The starting design is a nanobody modelled against a baseplate assembly protein from Campylobacterales, of which the sequence used may be a single domain.

Target: MKTYQASLEESLKRILETPLGSRVMLPEFGSKLYLLIDRKLDESFKLDFYRYVAEAVEKWEKRIKIERVVLEEVLDSKISYTLYFTNNSSFNGVLNV

Starting nanobody: DVQLVESGGGLVNPGGSLRLSCAASGRTSSDFTMGWFRQAPGKEREFVVAIYRNIEMGDAVSLEGRFTISRDNAKNTVYLQINSLRPEDTAVYYCASPRSGGGDDGVGLSSMGYWGQGTLVTVSS

Co-folded model of the target and the binder:
Amino acid sequence: MKTYQASLEESLKRILETPLGSRVMLPEFGSKLYLLIDRKLDESFKLDFYRYVAEAVEKWEKRIKIERVVLEEVLDSKISYTLYFTNNSSFNGVLNV
Amino acid sequence: DVQLVESGGGLVNPGGSLRLSCAASGRTSSDFTMGWFRQAPGKEREFVVAIYRNIEMGDAVSLEGRFTISRDNAKNTVYLQINSLRPEDTAVYYCASPRSGGGDDGVGLSSMGYWGQGTLVTVSS
């Protein structure tokens, strides 16, 4: 039996990990995170990361509302991050760039 | 186009609090991203915190949670609340917004096209 959090977690991973245009039947689905691949790891990179996450999640996952986006660590081409939602739950993610 | 005007800076004692305002005019909306930056004498300008819609964004832990951003869409104004002020918070504080709402070309806050004039915050002993 799937729990609400497990189903939500699976949805968020798909949204954030799918590059825009990569789904043939639904090219709008996903996120702009792929645009960060060739970027310097500076403050503007972080701010674009935050915005791209928020835009994608708010567009495709209507069951929750993000309250805060926190970048935890950028190391070895991995971005660790946490999303905090208004219902006091959270999601921990890792993105390979 | 967007014009940004900061206000609320001044001289404060350590441990005090200050609320900065950034009034926006022109083409604005609740989807309008706003960031606060600061530049201390002799230092590079640094990011403080940002807001997109009603989502606080940034590394608030690195600023020890002393900086809180909020917005009042009726007044087209974004606020920066600074608590527990320290002498090292002395800086000119700027608000800024990207020229576009975050297009697909990877242009974001790194291409901030609209900046306010800045408001000076001085923390003395």

Numbering is sequential along each chain rather than by an antibody scheme, and residues are the nanobody's unless marked as the target's. CDR2 makes most of the contacts. Y52 lies against target A54 and E55, R53 forms a salt bridge with target E58, I55 rests on target E58, I66 and R68, and M57 meets target Y50. The backbone of E56 pairs with target strand residues E67 and V69. Framework F47 covers target E43 and L47, while CDR3 reaches target R51 through G102 and target L47 through L109.

All structures and effects here come from a prediction model, and real binding may differ. Each variant is built on and compared with the reference, the best design up to that point.

L109Y replaces the leucine resting on target L47. Predicted affinity is higher, and the variant becomes the reference. Tyrosine keeps that contact and extends to target D48 and R51, hydrogen bonding to the first through backbone and also to the second. A ring with a polar tip probably suits this partly greasy, partly charged helix surface.

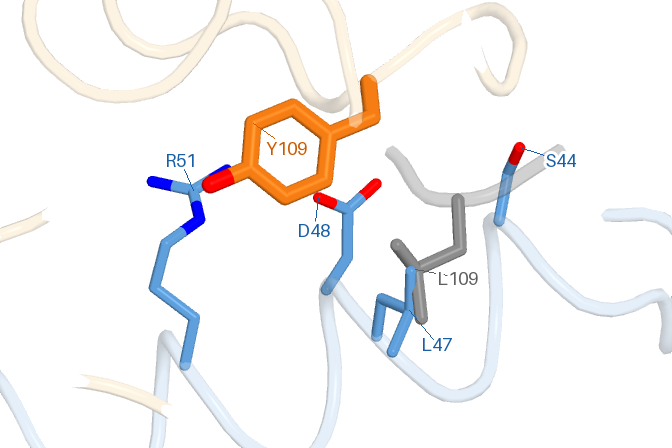
L109Y beside target S44, L47, D48 and R51, with the old side chain gray, the new one orange and the target blue. Dashes in these pictures mark polar contacts in a single prediction; the discussion ignores those that don't recur across predictions.

Y52R alters a ring that now lies across target R51, A54 and E55 and hydrogen bonds to the last. Predicted binding is reduced. Arginine forms salt bridges with target E55 and E58, but these apparently do not repay the lost aromatic packing.

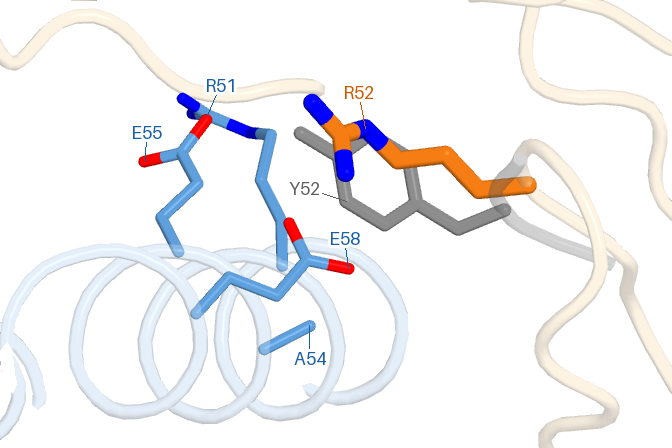
Y52R with target R51, A54, E55 and E58.

Y52W/D105Y changes the same ring, along with a CDR3 aspartate that has no stable contact. Predicted binding is improved, and both mutations are carried forward. W52 covers the same three residues without the hydrogen bond, while Y105 only grazes target L35 and Y52. The broader ring may pack better, although its effect is not isolated.

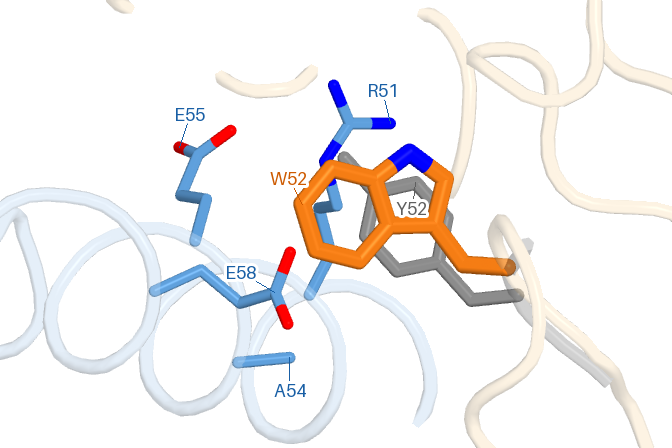
Y52W with target R51, A54, E55 and E58.

I55Y/M57L/G58L/G106V affects I55, lying on target A54, E58, I66 and R68, and M57, on target Y50. It also replaces G58, whose backbone bonds to target Y50, V69 and L71, and G106, whose backbone bonds to target Y52. Predicted affinity is far lower, and the model finds no reliable placement. Added bulk may crowd CDR2, but no single mutation can be blamed.

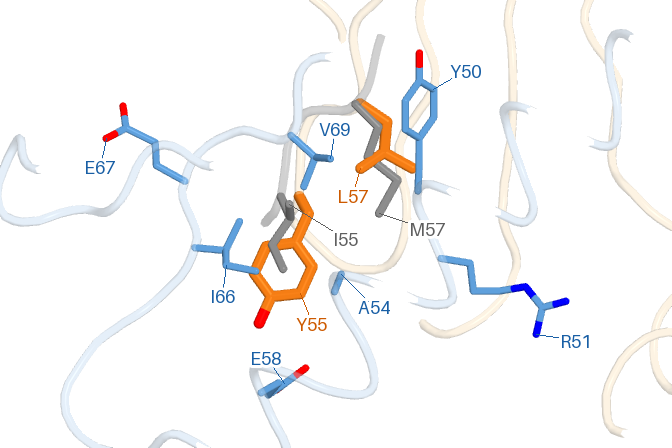
I55Y and M57L with target Y50, A54, E58, I66 and V69.

G103I adds a branched side chain where glycine brushes target K32. The variant has lower predicted affinity. Isoleucine finds no lasting partner, and the salt bridge from E56 to target R68 disappears. The loop may need glycine's flexibility here.

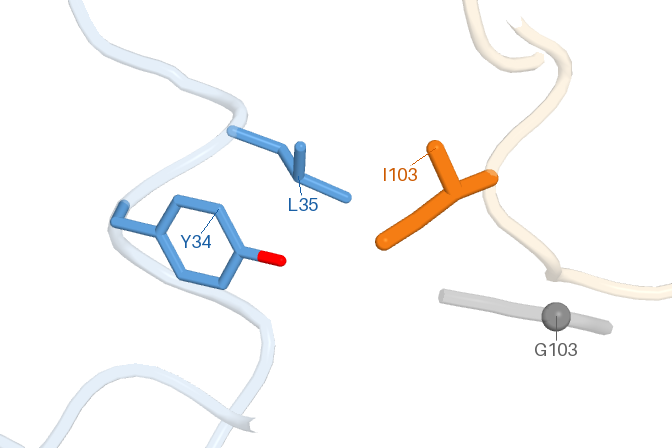
G103I near target Y34 and L35.

D59S/G103Q/G106K/S110R replaces residues with backbone bonds to target Y50 (D59) and Y52 (G106), and two that skim target K32 (G103) and S44 (S110). Predicted binding is greatly reduced. With no dependable pose, the cause cannot be traced.

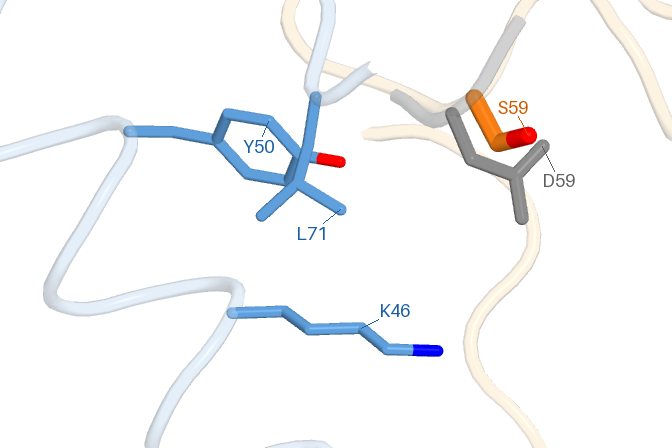
D59S with target K46, Y50 and L71.

G58P/S110R combines a change at the strand-pairing glycine with one at the serine near target S44. The result is a much lower predicted affinity. P58 touches target R68 and V70 but loses the backbone bonds to target V69 and L71, and A60 also lets go of target L71. R110 remains peripheral. Proline lacks an amide hydrogen and restricts the backbone, so broken strand pairing is the likely cause.

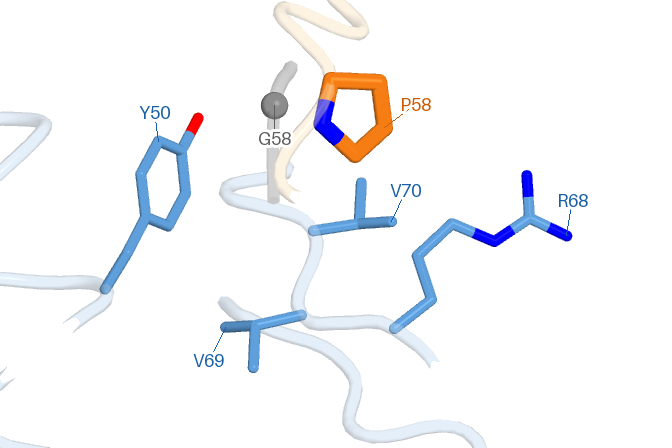
G58P with target Y50, R68, V69 and V70.

Y109K replaces the tyrosine on target L47. Predicted binding is essentially unchanged, and the reference stays. Lysine turns toward target R39 and S44 and forms a salt bridge with target D42, apparently trading one set of contacts for another of similar value.

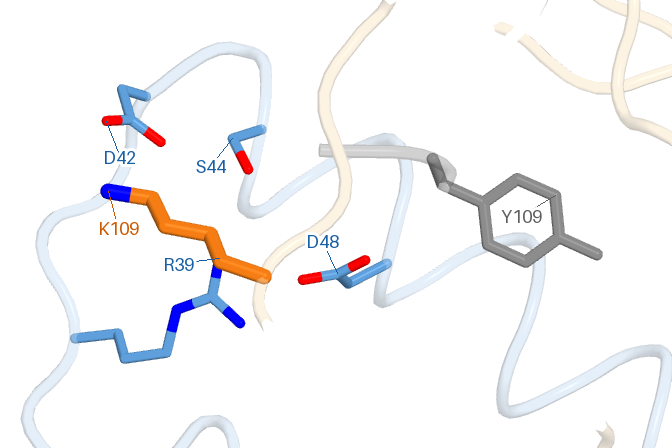
Y109K with target R39, D42, S44 and D48.

I55M/E56Y/D59E/S110N changes the packed isoleucine, the strand-pairing glutamate that forms a salt bridge with target R68, and the residues beside target Y50 and S44. Predicted affinity falls sharply. The pose is too uncertain to read, although three of the mutations lie in the closely fitted CDR2 segment.

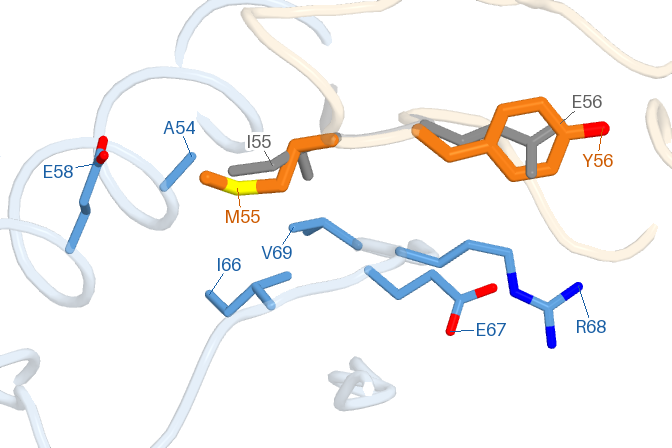
I55M and E56Y with target A54, E58, I66, E67, R68 and V69.

Y105W enlarges a ring in marginal contact with target L35 and Y52. Predicted affinity is about the same, so tyrosine is retained. Tryptophan lies on target L47 and makes a backbone bond to target D48. However, D104 comes close to the like-charged target D48, and E56 loses its salt bridge, which may cancel any gain.

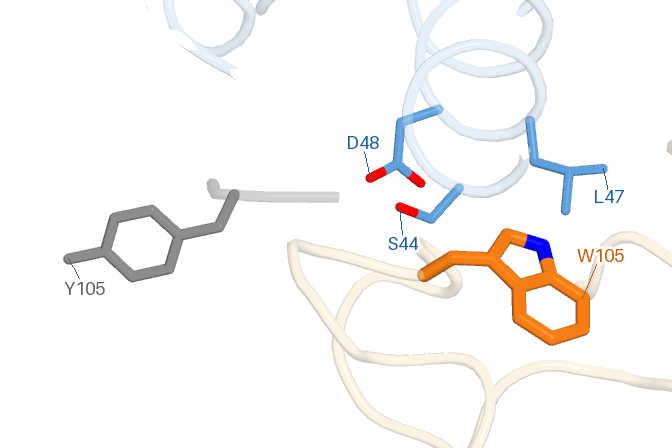
Y105W with target S44, L47 and D48.

D31E/G58T/G101R/Y105N alters D31 and G101, both bonded through backbone to target R51, together with the strand glycine and the loosely placed Y105. This combination reduces predicted binding. T58 preserves the pairing and N105 gains a backbone bond to target R51, but positions 31 and 101 lose theirs. That loss may contribute, as may the side chain added at 58.

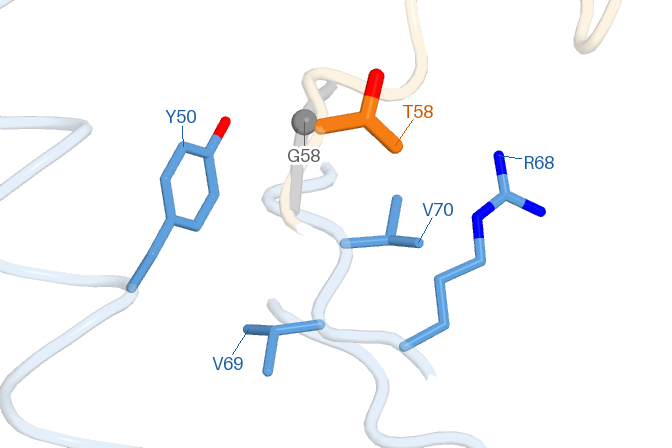
G58T with target Y50, R68, V69 and V70.

G58D/D59V changes the neighbors whose backbones both bond to target Y50. Predicted affinity is markedly lower. D58 keeps its backbone bonds and forms a salt bridge with target R68, but E56 loses its own bridge to that residue. V59 makes only glancing contacts, and I55 leaves target A54 and E58, suggesting that CDR2 seats less well.

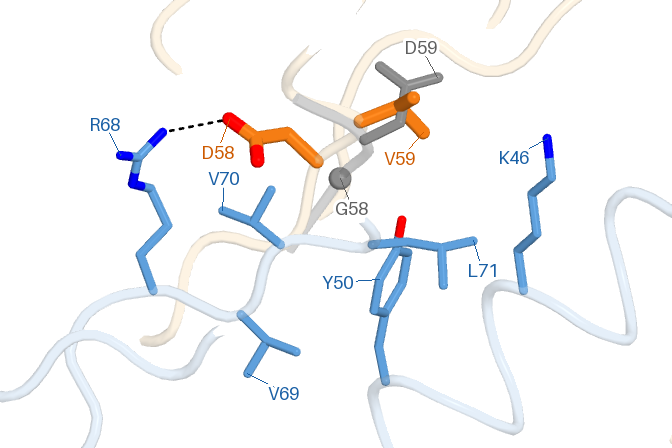
G58D and D59V with target K46, Y50, R68, V69, V70 and L71.

P98T replaces a proline at the base of CDR3 that has no persistent target contact. Predicted affinity is higher, making this the new reference. Threonine has no such contact either, but M112 now packs against target L47. Removing proline may let the loop settle differently.

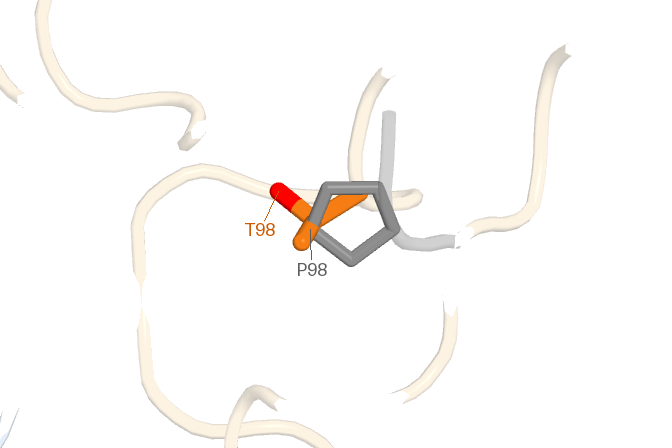
P98T, with no target residue near enough to draw.

G58E changes only the glycine paired with target V69 and L71. Predicted binding is reduced. The backbone bonds survive and glutamate adds contact with target V70, so contacts do not explain the loss. This backbone shape may simply be easiest for glycine.

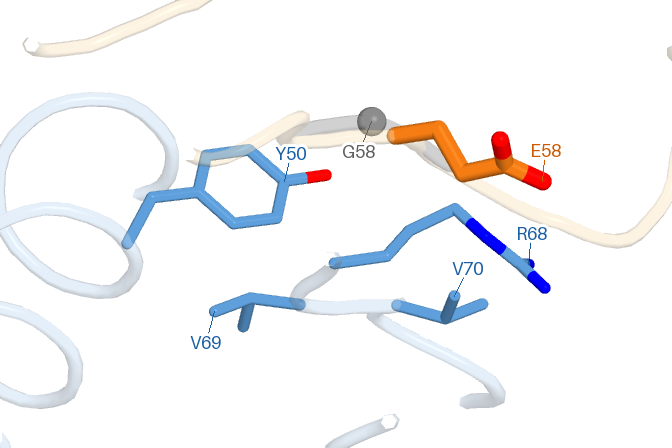
G58E with target Y50, R68, V69 and V70.

W52Y/M57F/G58P/Y109L changes the ring over target R51, A54 and E55, the methionine on target Y50, the strand glycine, and a tyrosine that here only brushes target D48 and Y52. Predicted affinity is far lower. F57 spreads onto target R51, A54 and V69, while Y52 loses target R51 and L109 makes a backbone bond to target S44. As in the earlier G58P variant, pairing with target V69 and L71 is lost, probably outweighing the extra packing.

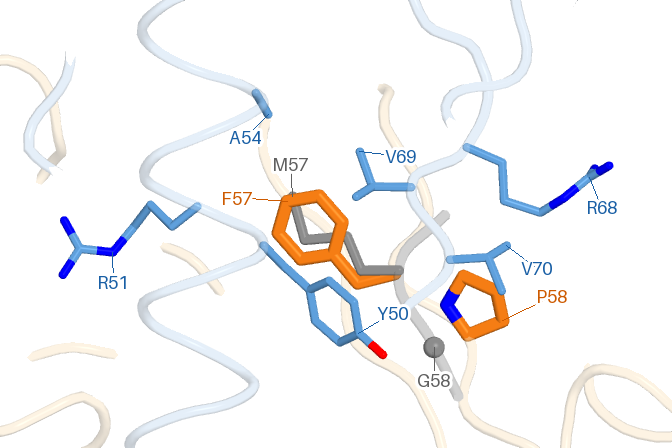
G58P and M57F with target Y50, R51, A54, R68, V69 and V70.

W52Y/V107L changes the tryptophan on the target helix and a valine with no regular partner. The pair lowers predicted affinity. Tyrosine covers the same residues and regains its hydrogen bond to target E55, L107 stays unengaged, and G101 loses its bond to target R51. This fits a preference for the larger ring without proving it.

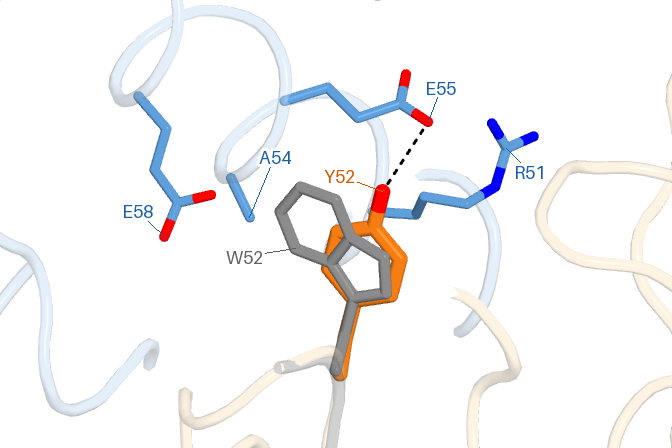
W52Y with target R51, A54, E55 and E58.

N54S/E56Q/Y105E/G108R alters N54, grazing target E67, and E56, with its strand pairing and salt bridge to target R68. It also replaces Y105, now without a stable contact, and G108, skimming target D48 and Y52. Predicted binding is improved, and all four are kept. S54 and E105 remain marginal, and Q56 holds the pairing and packing without the salt bridge. R108 forms a salt bridge with target D48 and a hydrogen bond to target S44, despite lying against the like-charged target R39. These contacts plausibly help, but the mutations are not tested separately.

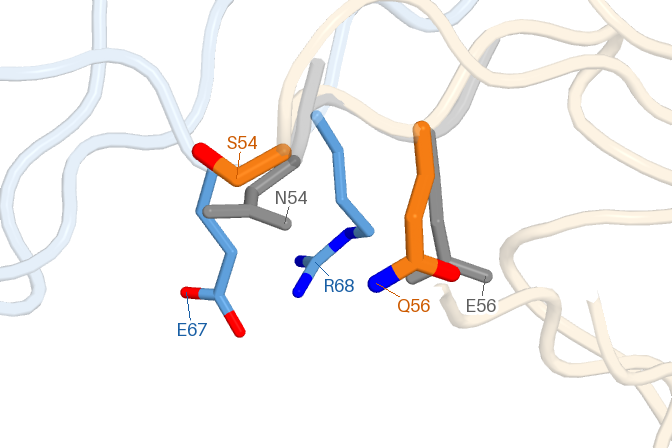
E56Q and N54S with target E67 and R68.

This variant is the best overall, with a confidently modelled interface and much higher predicted affinity than the start. It carries Y52W/N54S/E56Q/P98T/D105E/G108R/L109Y.

Final nanobody: DVQLVESGGGLVNPGGSLRLSCAASGRTSSDFTMGWFRQAPGKEREFVVAIWRSIQMGDAVSLEGRFTISRDNAKNTVYLQINSLRPEDTAVYYCASTRSGGGDEGVRYSSMGYWGQGTLVTVSS

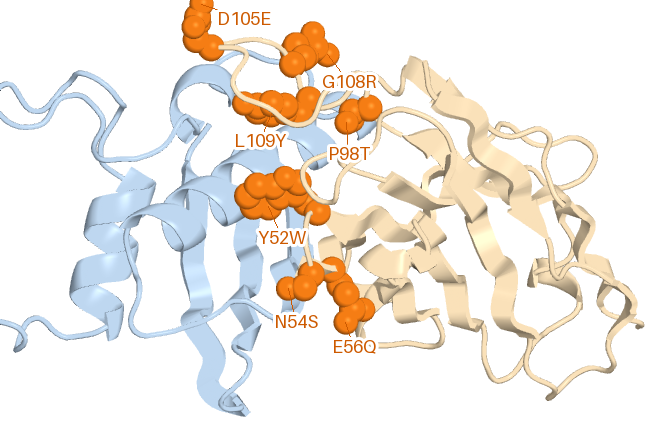
The final complex, with the target pale blue, the nanobody pale orange and side chains that differ from the start as orange spheres.

For this target, the predictions favor a binder that pairs with a strand while covering the adjacent helix. Positions 56, 58 and 60 supply backbone bonds to target E67, V69 and L71. Glycine is preferred at 58, where every variant carrying a substitution scores lower, and proline especially is best avoided. The helix favors an aromatic at 52, probably tryptophan, over target R51, A54 and E55. Hydrophobic F47, I55 and M57 and the salt bridge from R53 to target E58 persist from the start, although none is tested alone.

In CDR3, the predictions favor threonine over proline at 98, glycine over isoleucine at 103, and tyrosine over leucine at 109, where lysine does about as well. Arginine at 108, facing target S44 and D48, is part of the best combination, while 105 accepts varied side chains. New salt bridges do not guarantee better predicted binding, and changes that cost aromatic packing or strand pairing are best avoided.